Q: What chemical problem does this site on Staphylococcus aureus RNA polymerase sigma factor SigS pose for an 83-residue minibinder?

The target is: MKFNDVYNKHHKIIHHLLKKYNISYNYDEYYQLLLIKMWQLSQIYKPSSNQSLSSFLFMRLNFYLIDLFRQQKRLNDIILCENHSPILTEQPTYFNEYDLRLQDVCALLNHRERQWLMLYLEGYKQYEIADIMSLSTSTIKLIKASVKRKCQRFFK

The starting binder is: MKLRKITDEELKKILKEIGLDKLEGFELVAASFIIRKAGSAPNYELAERRHDLQEYRMKKEGPYEMFKEILEKIKKYFEKNFN

Modelled complex:
């Protein structure tokens, strides 16, 4: 299947979904992520199914976008350093450029910290991350603390 | 510190200079996004890191073979022209 034909016919699904969820900031970032996902989905779609390609793309892109929101929320939890202080930080301005901040955060992190962060963003619990990385939960706590400290320093 | 934005006119000039002005559809949208992300960085070090993250995404999640040469051209452009 030629993907540019799929793109030309179906790309408006992406615009529809981003409008549906009132995405106004980082629109281009979400668009790009959904576009790559549309390519992946087009590679696995079975034309013999009872589901149209349009319906398949819409359903899978919608679920993927919701998952992206969950990942962004987890990143916000680390970047904002929601430290339980009653005096919350007044400056959430950096959230409007989440992908920019992830790139900058990854540049500050060592290999273990990057691996931990990517698993954390995918929604794995700390004990699951420890198992996947073959590290103790105590070591995972230290890695998490280091990531949070570096993020706080960077976004101070 | 304000982030710099790549204008549509500037994007068109960059695409033409590196031989990507004939791209269509997916390739054009993705290349344009990568150029804007790298070019809006406050310095070259961050521009390189943004480009490398997009390359990583293409290797892990996307059609890397389609974008391999595109990514190389974009990186070389900013190596020479960022200041």
């Amino acid at each position: 299947m030629k993907f540019n034909d799929v793109y030309n016919k179906h790309h408006k699904i992406i615009h529809h979904l981003l409008k549906k969820y009132n995405i106004s900031y980082n629109y281009d970032e979400y668009y790009q992520l959904l576009l790559i996902k549309m390519w992946q989905l087009s590679q696995i779609y079975k034309p013999s199914s009872n589901q149209s390609l349009s319906s398949f793309l819409f359903m899978r892109l919608n679920f993927y976008l919701i998952d992206l929101f969950r990942q962004q929320k987890r990143l916000n939890d680390i970047i904002l350093c929601e430290n339980h202080s009653p005096i919350l930080t007044e400056q959430p301005t950096y959230f409007n450029e989440y992908d920019l901040r992830l790139q900058d955060v990854c540049a500050l992190l060592n290999h273990r910290e990057r691996q931990w962060l990517m698993l954390y963003l995918e929604g794995y619990k700390q004990y699951e991350i420890a198992d996947i990385m073959s590290l103790s939960t105590s070591t995972i706590k230290l890695i998490k603390a280091s990531v949070k400290r570096k993020c706080q320093r960077f976004f101070k | 510190m304000k982030l710099r934005k790549i204008t549509d006119e500037e994007l068109k000039k960059i695409l033409k200079e590196i031989g990507l002005d004939k791209l269509e559809g997916f390739e054009l949208v993705a290349a344009s996004f990568i150029i804007r992300k790298a070019g809006s960085a406050p310095n070259y070090e961050l521009a390189e890191r943004r480009h490398d993250l997009q390359e990583y995404r293409m290797k892990k999640e996307g059609p890397y073979e389609m974008f391999k040469e595109i990514l190389e051209k974009i990186k070389k452009y900013f190596e020479k022209n960022f200041n």

A: The site's helices expose aromatic and aliphatic side chains beside amides and acids, so a binder has to cover oily surface while accommodating polar neighbours. Each effect described here is computed from a predicted structure, and nothing is measured.

Q: Do the binder edits Arg49Glu and Pro63Val reduce affinity?

A: Yes, predicted affinity falls sharply. Beforehand, Arg49 in binder helix 3 touches target Ala107, and Pro63 in helix 4 rests on target Trp39. The variant has no reliable placement, so neither new contacts nor blame can be assigned. The start remains the working design, on which edits are made.

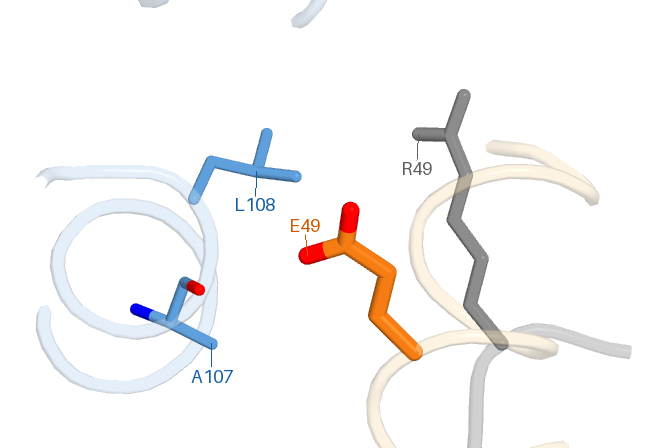
Arg49Glu is shown near target Ala107 and Leu108, with the old side chain gray, the new one orange and target residues blue. The close-ups each come from a single predicted structure, whose polar contacts are dashed; the text counts only contacts that most of the models share.

Q: Is Leu53Phe with Pro63Val worth making?

A: Probably not; binding is predicted to fall steeply. Binder Leu53 originally meets target Gln103, but this variant cannot be placed with confidence either. Both trials share Pro63Val, suggesting that proline's ring matters against target Trp39, though neither isolates it.

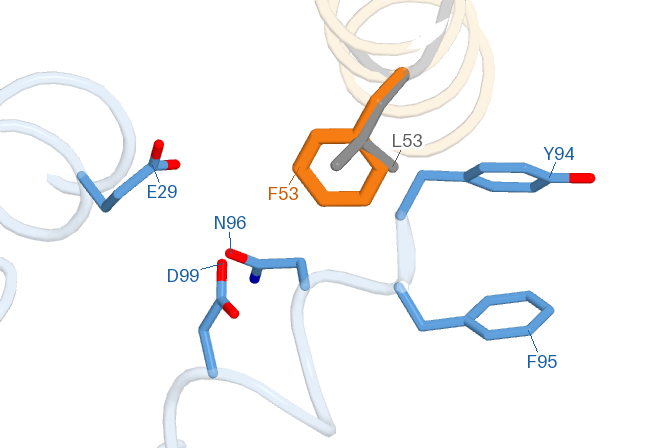
Leu53Phe appears near target Tyr94, Phe95 and Asp99, with the old binder overlaid on the new pose.

Q: Tighter or looser binding after Gly25Thr and Ala30His?

A: Neither, really, in the prediction. Both positions start with only glancing contact. Binder Thr25, in a loop, now lies against target Tyr7, and His30 in helix 2 hydrogen-bonds to target Gln32. Lost contacts with target Glu97 and Leu35 may offset this. Neither edit is kept.

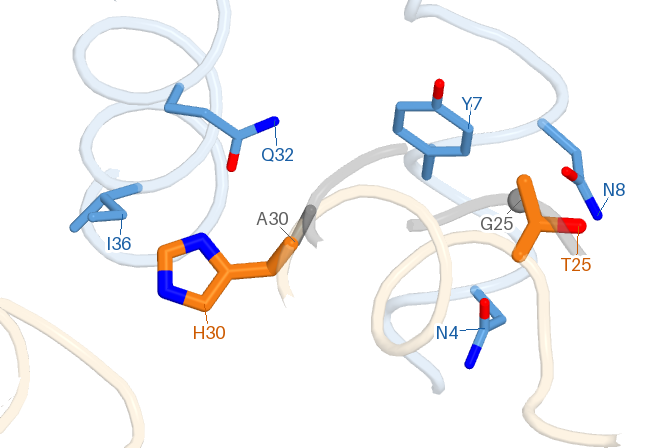
Gly25Thr and Ala30His appear with target Asn4, Tyr7 and Gln32.

Q: Does the Leu3Gly, Val29Gln variant hold on more tightly?

A: Seemingly yes, by a large predicted margin, and it becomes the working design. Binder loop position 3 lets go of target Glu97, while Gln29 in helix 2 covers target Tyr31 and Leu35 as valine does. Binder Lys37 gains a salt bridge to target Asp28. These contacts hardly explain so large a gain, and neither edit can be credited alone.

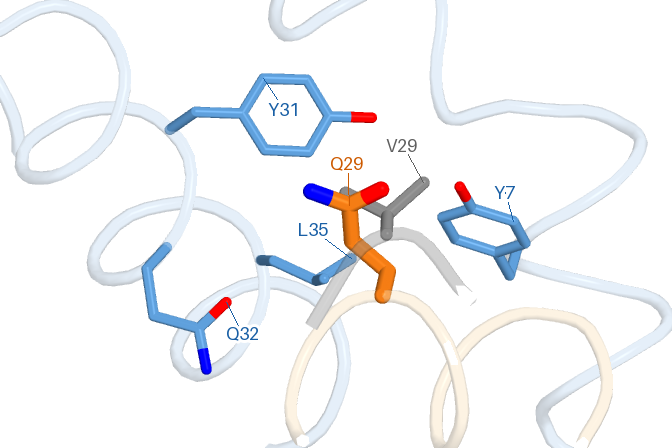
Val29Gln is shown beside target Tyr31, Gln32 and Leu35.

Q: Do Tyr56Leu and Glu61Met reduce affinity?

A: No, modelled affinity seems steady. In binder helix 3, position 56 goes from no lasting contact to grazing target Gln103. Met61 settles against target Ile36, Lys37 and Gln40, where glutamate only brushes the surface. The binder shifts and trades other contacts, perhaps cancelling any benefit. The working design stays.

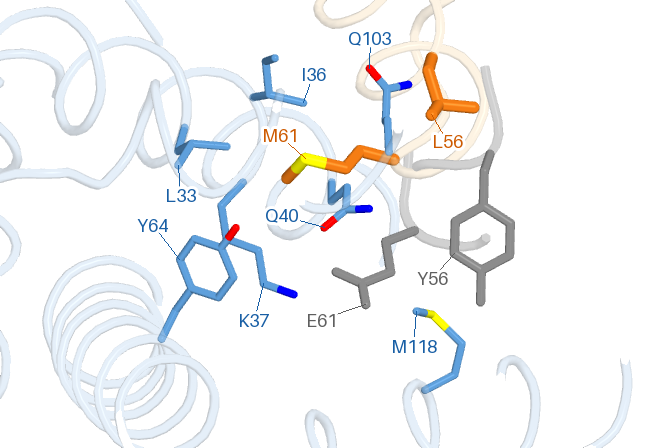
Glu61Met and Tyr56Leu appear with target Ile36, Gln40 and Gln103.

Q: What about Met58Leu with Glu61Ala? Worth it?

A: Probably, yes. A gain in binding is predicted, and both edits carry forward. Leu58 keeps methionine's contact with target Ile36, while Ala61 fits against target Gln40 with a backbone hydrogen bond. The binder shifts, bringing its Phe26 onto target Ile36 and its Arg49 into a salt bridge with target Asp104. Shorter side chains may seat it better, though those last two contacts also arise in the previous trial without benefit.

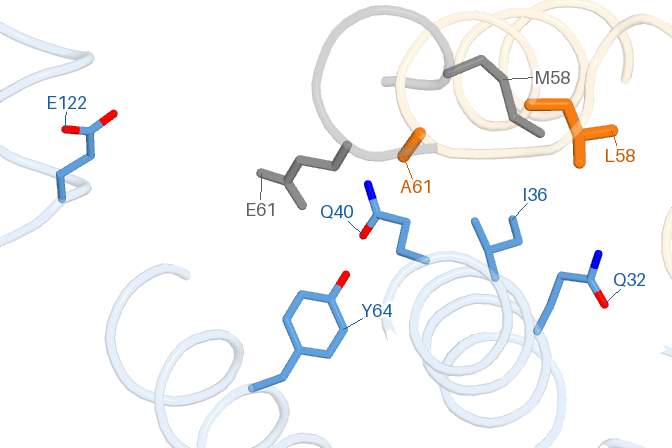
Glu61Ala and Met58Leu are shown near target Ile36 and Gln40.

Q: Tighter or looser with Ala30Thr and Phe33Tyr?

A: Neither, by the prediction. Thr30 hydrogen-bonds to target Gln32, which alanine scarcely reaches, and Tyr33 lies across target Asp28, Glu29 and Gln32 as phenylalanine does. Binder Gln29, however, leaves target Tyr31 and Leu35 for Tyr7, possibly offsetting the new bond. The pair is set aside.

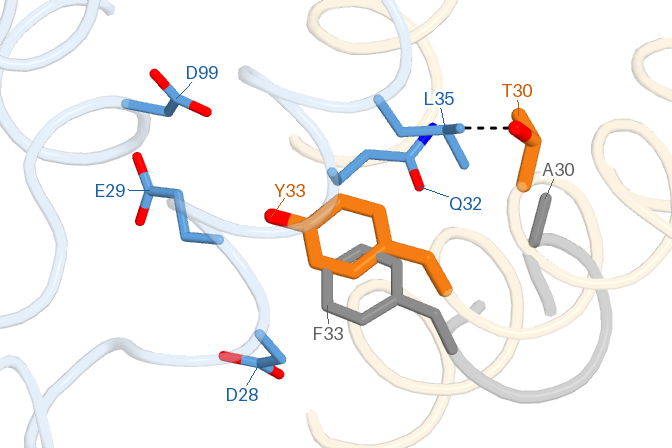
Phe33Tyr and Ala30Thr appear beside target Asp28, Glu29 and Gln32.

Q: Does the Phe33Tyr, Lys37Gln variant grip more tightly?

A: Seemingly not; its predicted grip stays similar. Tyr33 adds hydrogen bonds to target Glu29 and Asn96. Gln37, also in helix 2, exchanges lysine's salt bridge, now with target Glu29, for a hydrogen bond to that same Asn96. Binder Gln29 again leaves target Tyr31 and Leu35, perhaps a cost of the tyrosine. The working design is unchanged.

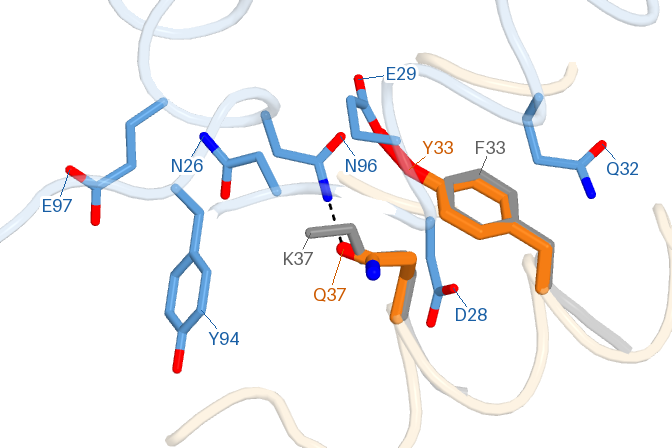
Phe33Tyr and Lys37Gln are shown with target Asp28, Glu29 and Asn96.

Q: Do Phe26Val and Ala61Trp reduce affinity?

A: Yes, computed affinity decreases, so both are dropped. Phe26 in binder helix 2 spans target Phe3, Leu35, Ile36 and Trp39, and valine misses the last two. Trp61 keeps the backbone bond to target Gln40 and meets target Tyr127 as the binder shifts. Poorer coverage of the oily patch is a plausible cause, but tryptophan's bulk may contribute.

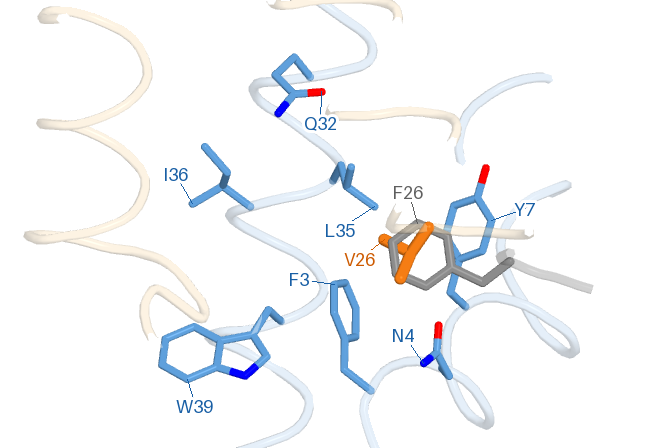
Phe26Val appears among target Phe3, Leu35, Ile36 and Trp39.

Q: Would Phe33Arg with Ser40Met be worthwhile?

A: Probably not; a large loss of binding is predicted. Arg33 forms salt bridges with target Asp28 and Glu29, where phenylalanine simply lies against them, and binder position 40 has no lasting contact either way. Stripping water from those charges may cost more than pairing them repays.

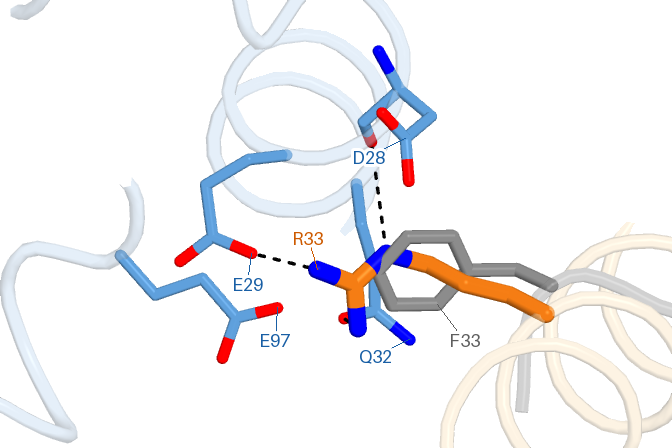
Phe33Arg is shown beside target Asp28, Glu29 and Gln32.

Q: Tighter or looser after Phe33Lys and Pro63Leu?

A: Much looser, as modelled. The edits remove the rings that cover target Asp28, Glu29 and Gln32 at one spot and target Trp39 at another. No dependable arrangement emerges to show new contacts, and either edit could be responsible.

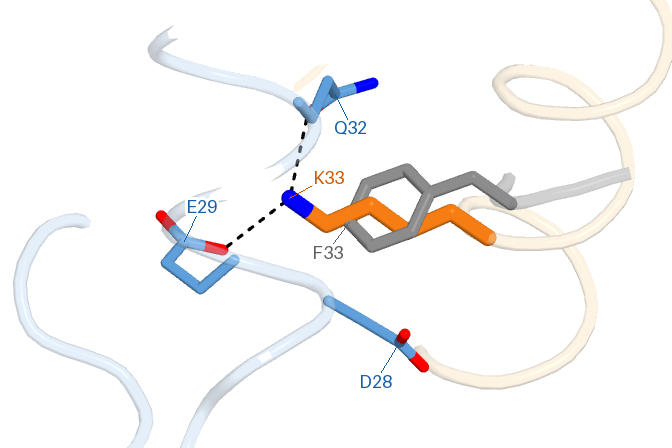
Phe33Lys appears with target Asp28, Glu29 and Gln32.

Q: Does the Gln29Ser, Lys37Glu variant hold on more tightly?

A: Seemingly not; a similar grip is predicted. Ser29 gives up target Tyr31 and Leu35 for hydrogen bonds to target Gln32. Glu37 puts a like charge beside lysine's former partner, target Glu29, but pairs with target Lys125 as the binder shifts. These trades may balance, and neither edit is kept.

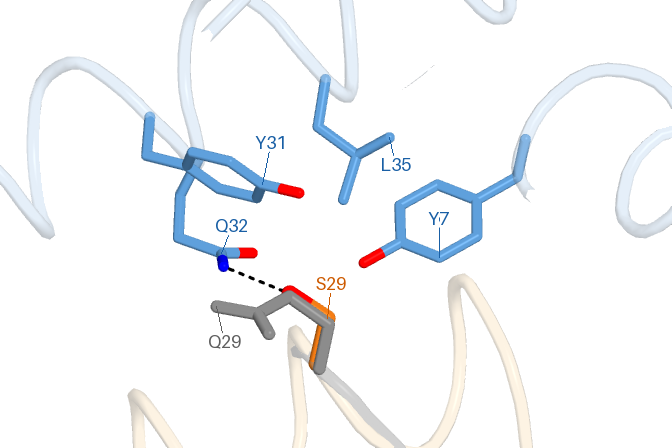
Gln29Ser is shown near target Tyr31, Gln32 and Leu35, with the old binder overlaid on the new pose.

Q: Do Ala30Thr and Lys37Gln reduce affinity?

A: No, predicted affinity increases, and both join the working design. Thr30 turns a faint touch on target Gln32 into close contact and a hydrogen bond. Gln37 surrenders the salt bridge to target Glu29 and finds no steady partner. Each edit brings no gain alongside Phe33Tyr; here binder Gln29 stays on target Tyr31 and Leu35, which may let a benefit show. Neither edit is tested alone.

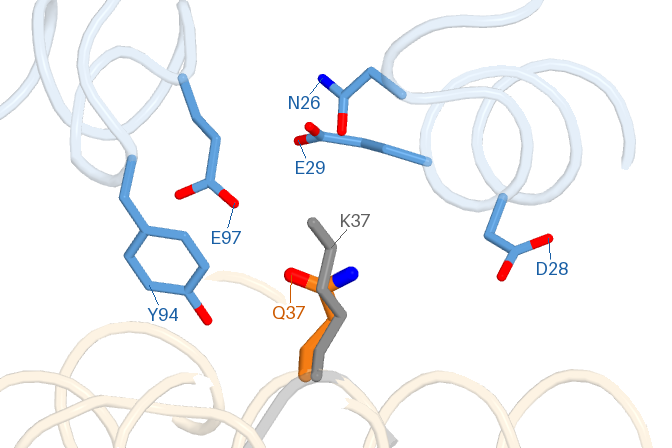
Lys37Gln appears near target Asp28, Glu29 and Glu97.

Q: Is His51Tyr with Ala61Phe worth it?

A: Not for binding; no change is expected. Binder position 51 makes no lasting contact before or after. Phe61 retains the backbone bond to target Gln40 but loses alanine's close fit there, so its ring apparently adds little. The working design stands.

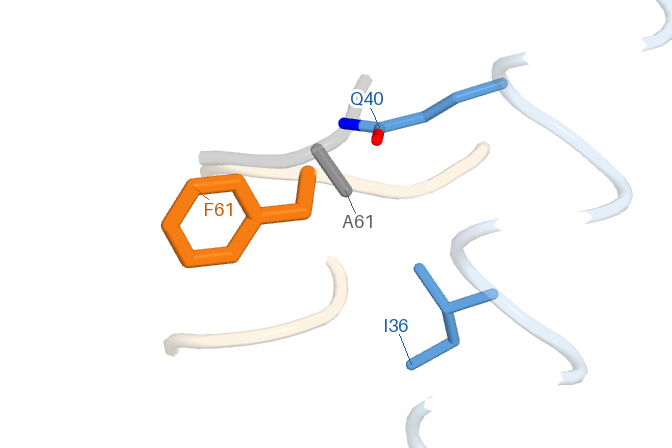
Ala61Phe is shown beside target Ile36 and Gln40.

Q: Tighter or looser with Phe26Ser and Arg50His?

A: Looser, the prediction says. Ser26 hydrogen-bonds to target Asn4 but abandons target Leu35, Ile36 and Trp39. His50 rests on target Phe95 and Leu100, whereas arginine only skims the latter. As with valine, lost oily contact at binder position 26 is the likely, though unisolated, cause.

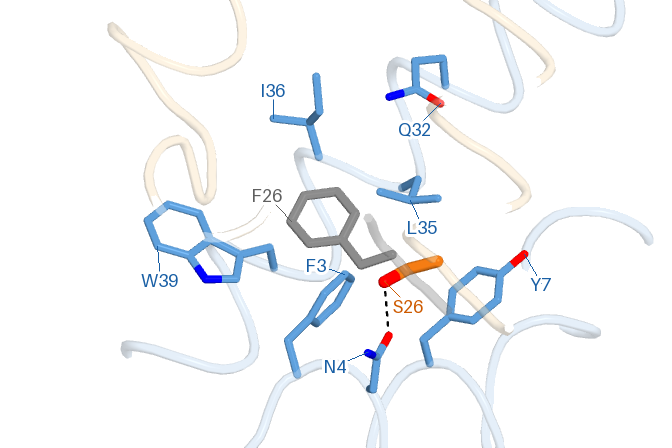
Phe26Ser appears among target Phe3, Asn4, Leu35 and Trp39.

Q: Which design comes out best overall?

A: The one carrying Leu3Gly, Val29Gln, Ala30Thr, Lys37Gln, Met58Leu and Glu61Ala. It is predicted to bind far better than the start, with a confidently modelled interface.

Its sequence is: MKGRKITDEELKKILKEIGLDKLEGFELQTASFIIRQAGSAPNYELAERRHDLQEYRLKKAGPYEMFKEILEKIKKYFEKNFN

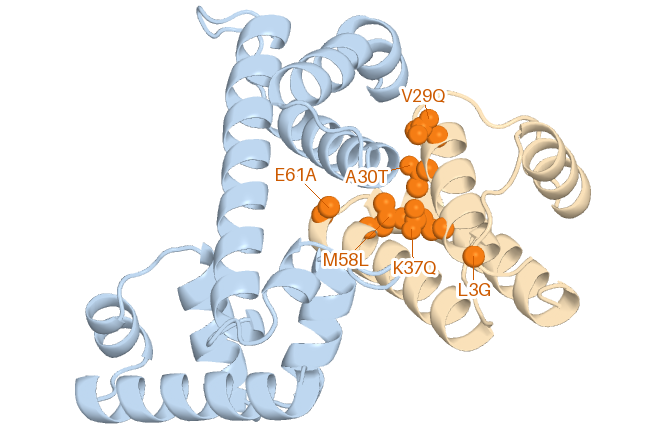
The final complex shows the target in pale blue, the binder in pale orange and side chains that differ from the start as orange spheres.

Q: What does this target want from a binder?

A: The predictions favor nonpolar rings at three binder positions: Phe26 on the oily patch around target Leu35, Phe33 across target Asp28, Glu29 and Gln32, and Pro63 on target Trp39. In helix 2 they favor neutral polar side chains, with Gln29 on target Tyr31 and Leu35 and Thr30 bonding to target Gln32. In helix 3, Leu58 and Ala61 suit target Ile36 and Gln40, while binder Arg49 pairs with target Asp104.

Because the edits come in pairs, these preferences are inferences. The predictions argue against shrinking binder position 26, putting a positive charge at 33 or replacing Pro63. Bulk at 61 shows no advantage, and extra salt bridges or hydrogen bonds do not by themselves promise tighter predicted binding.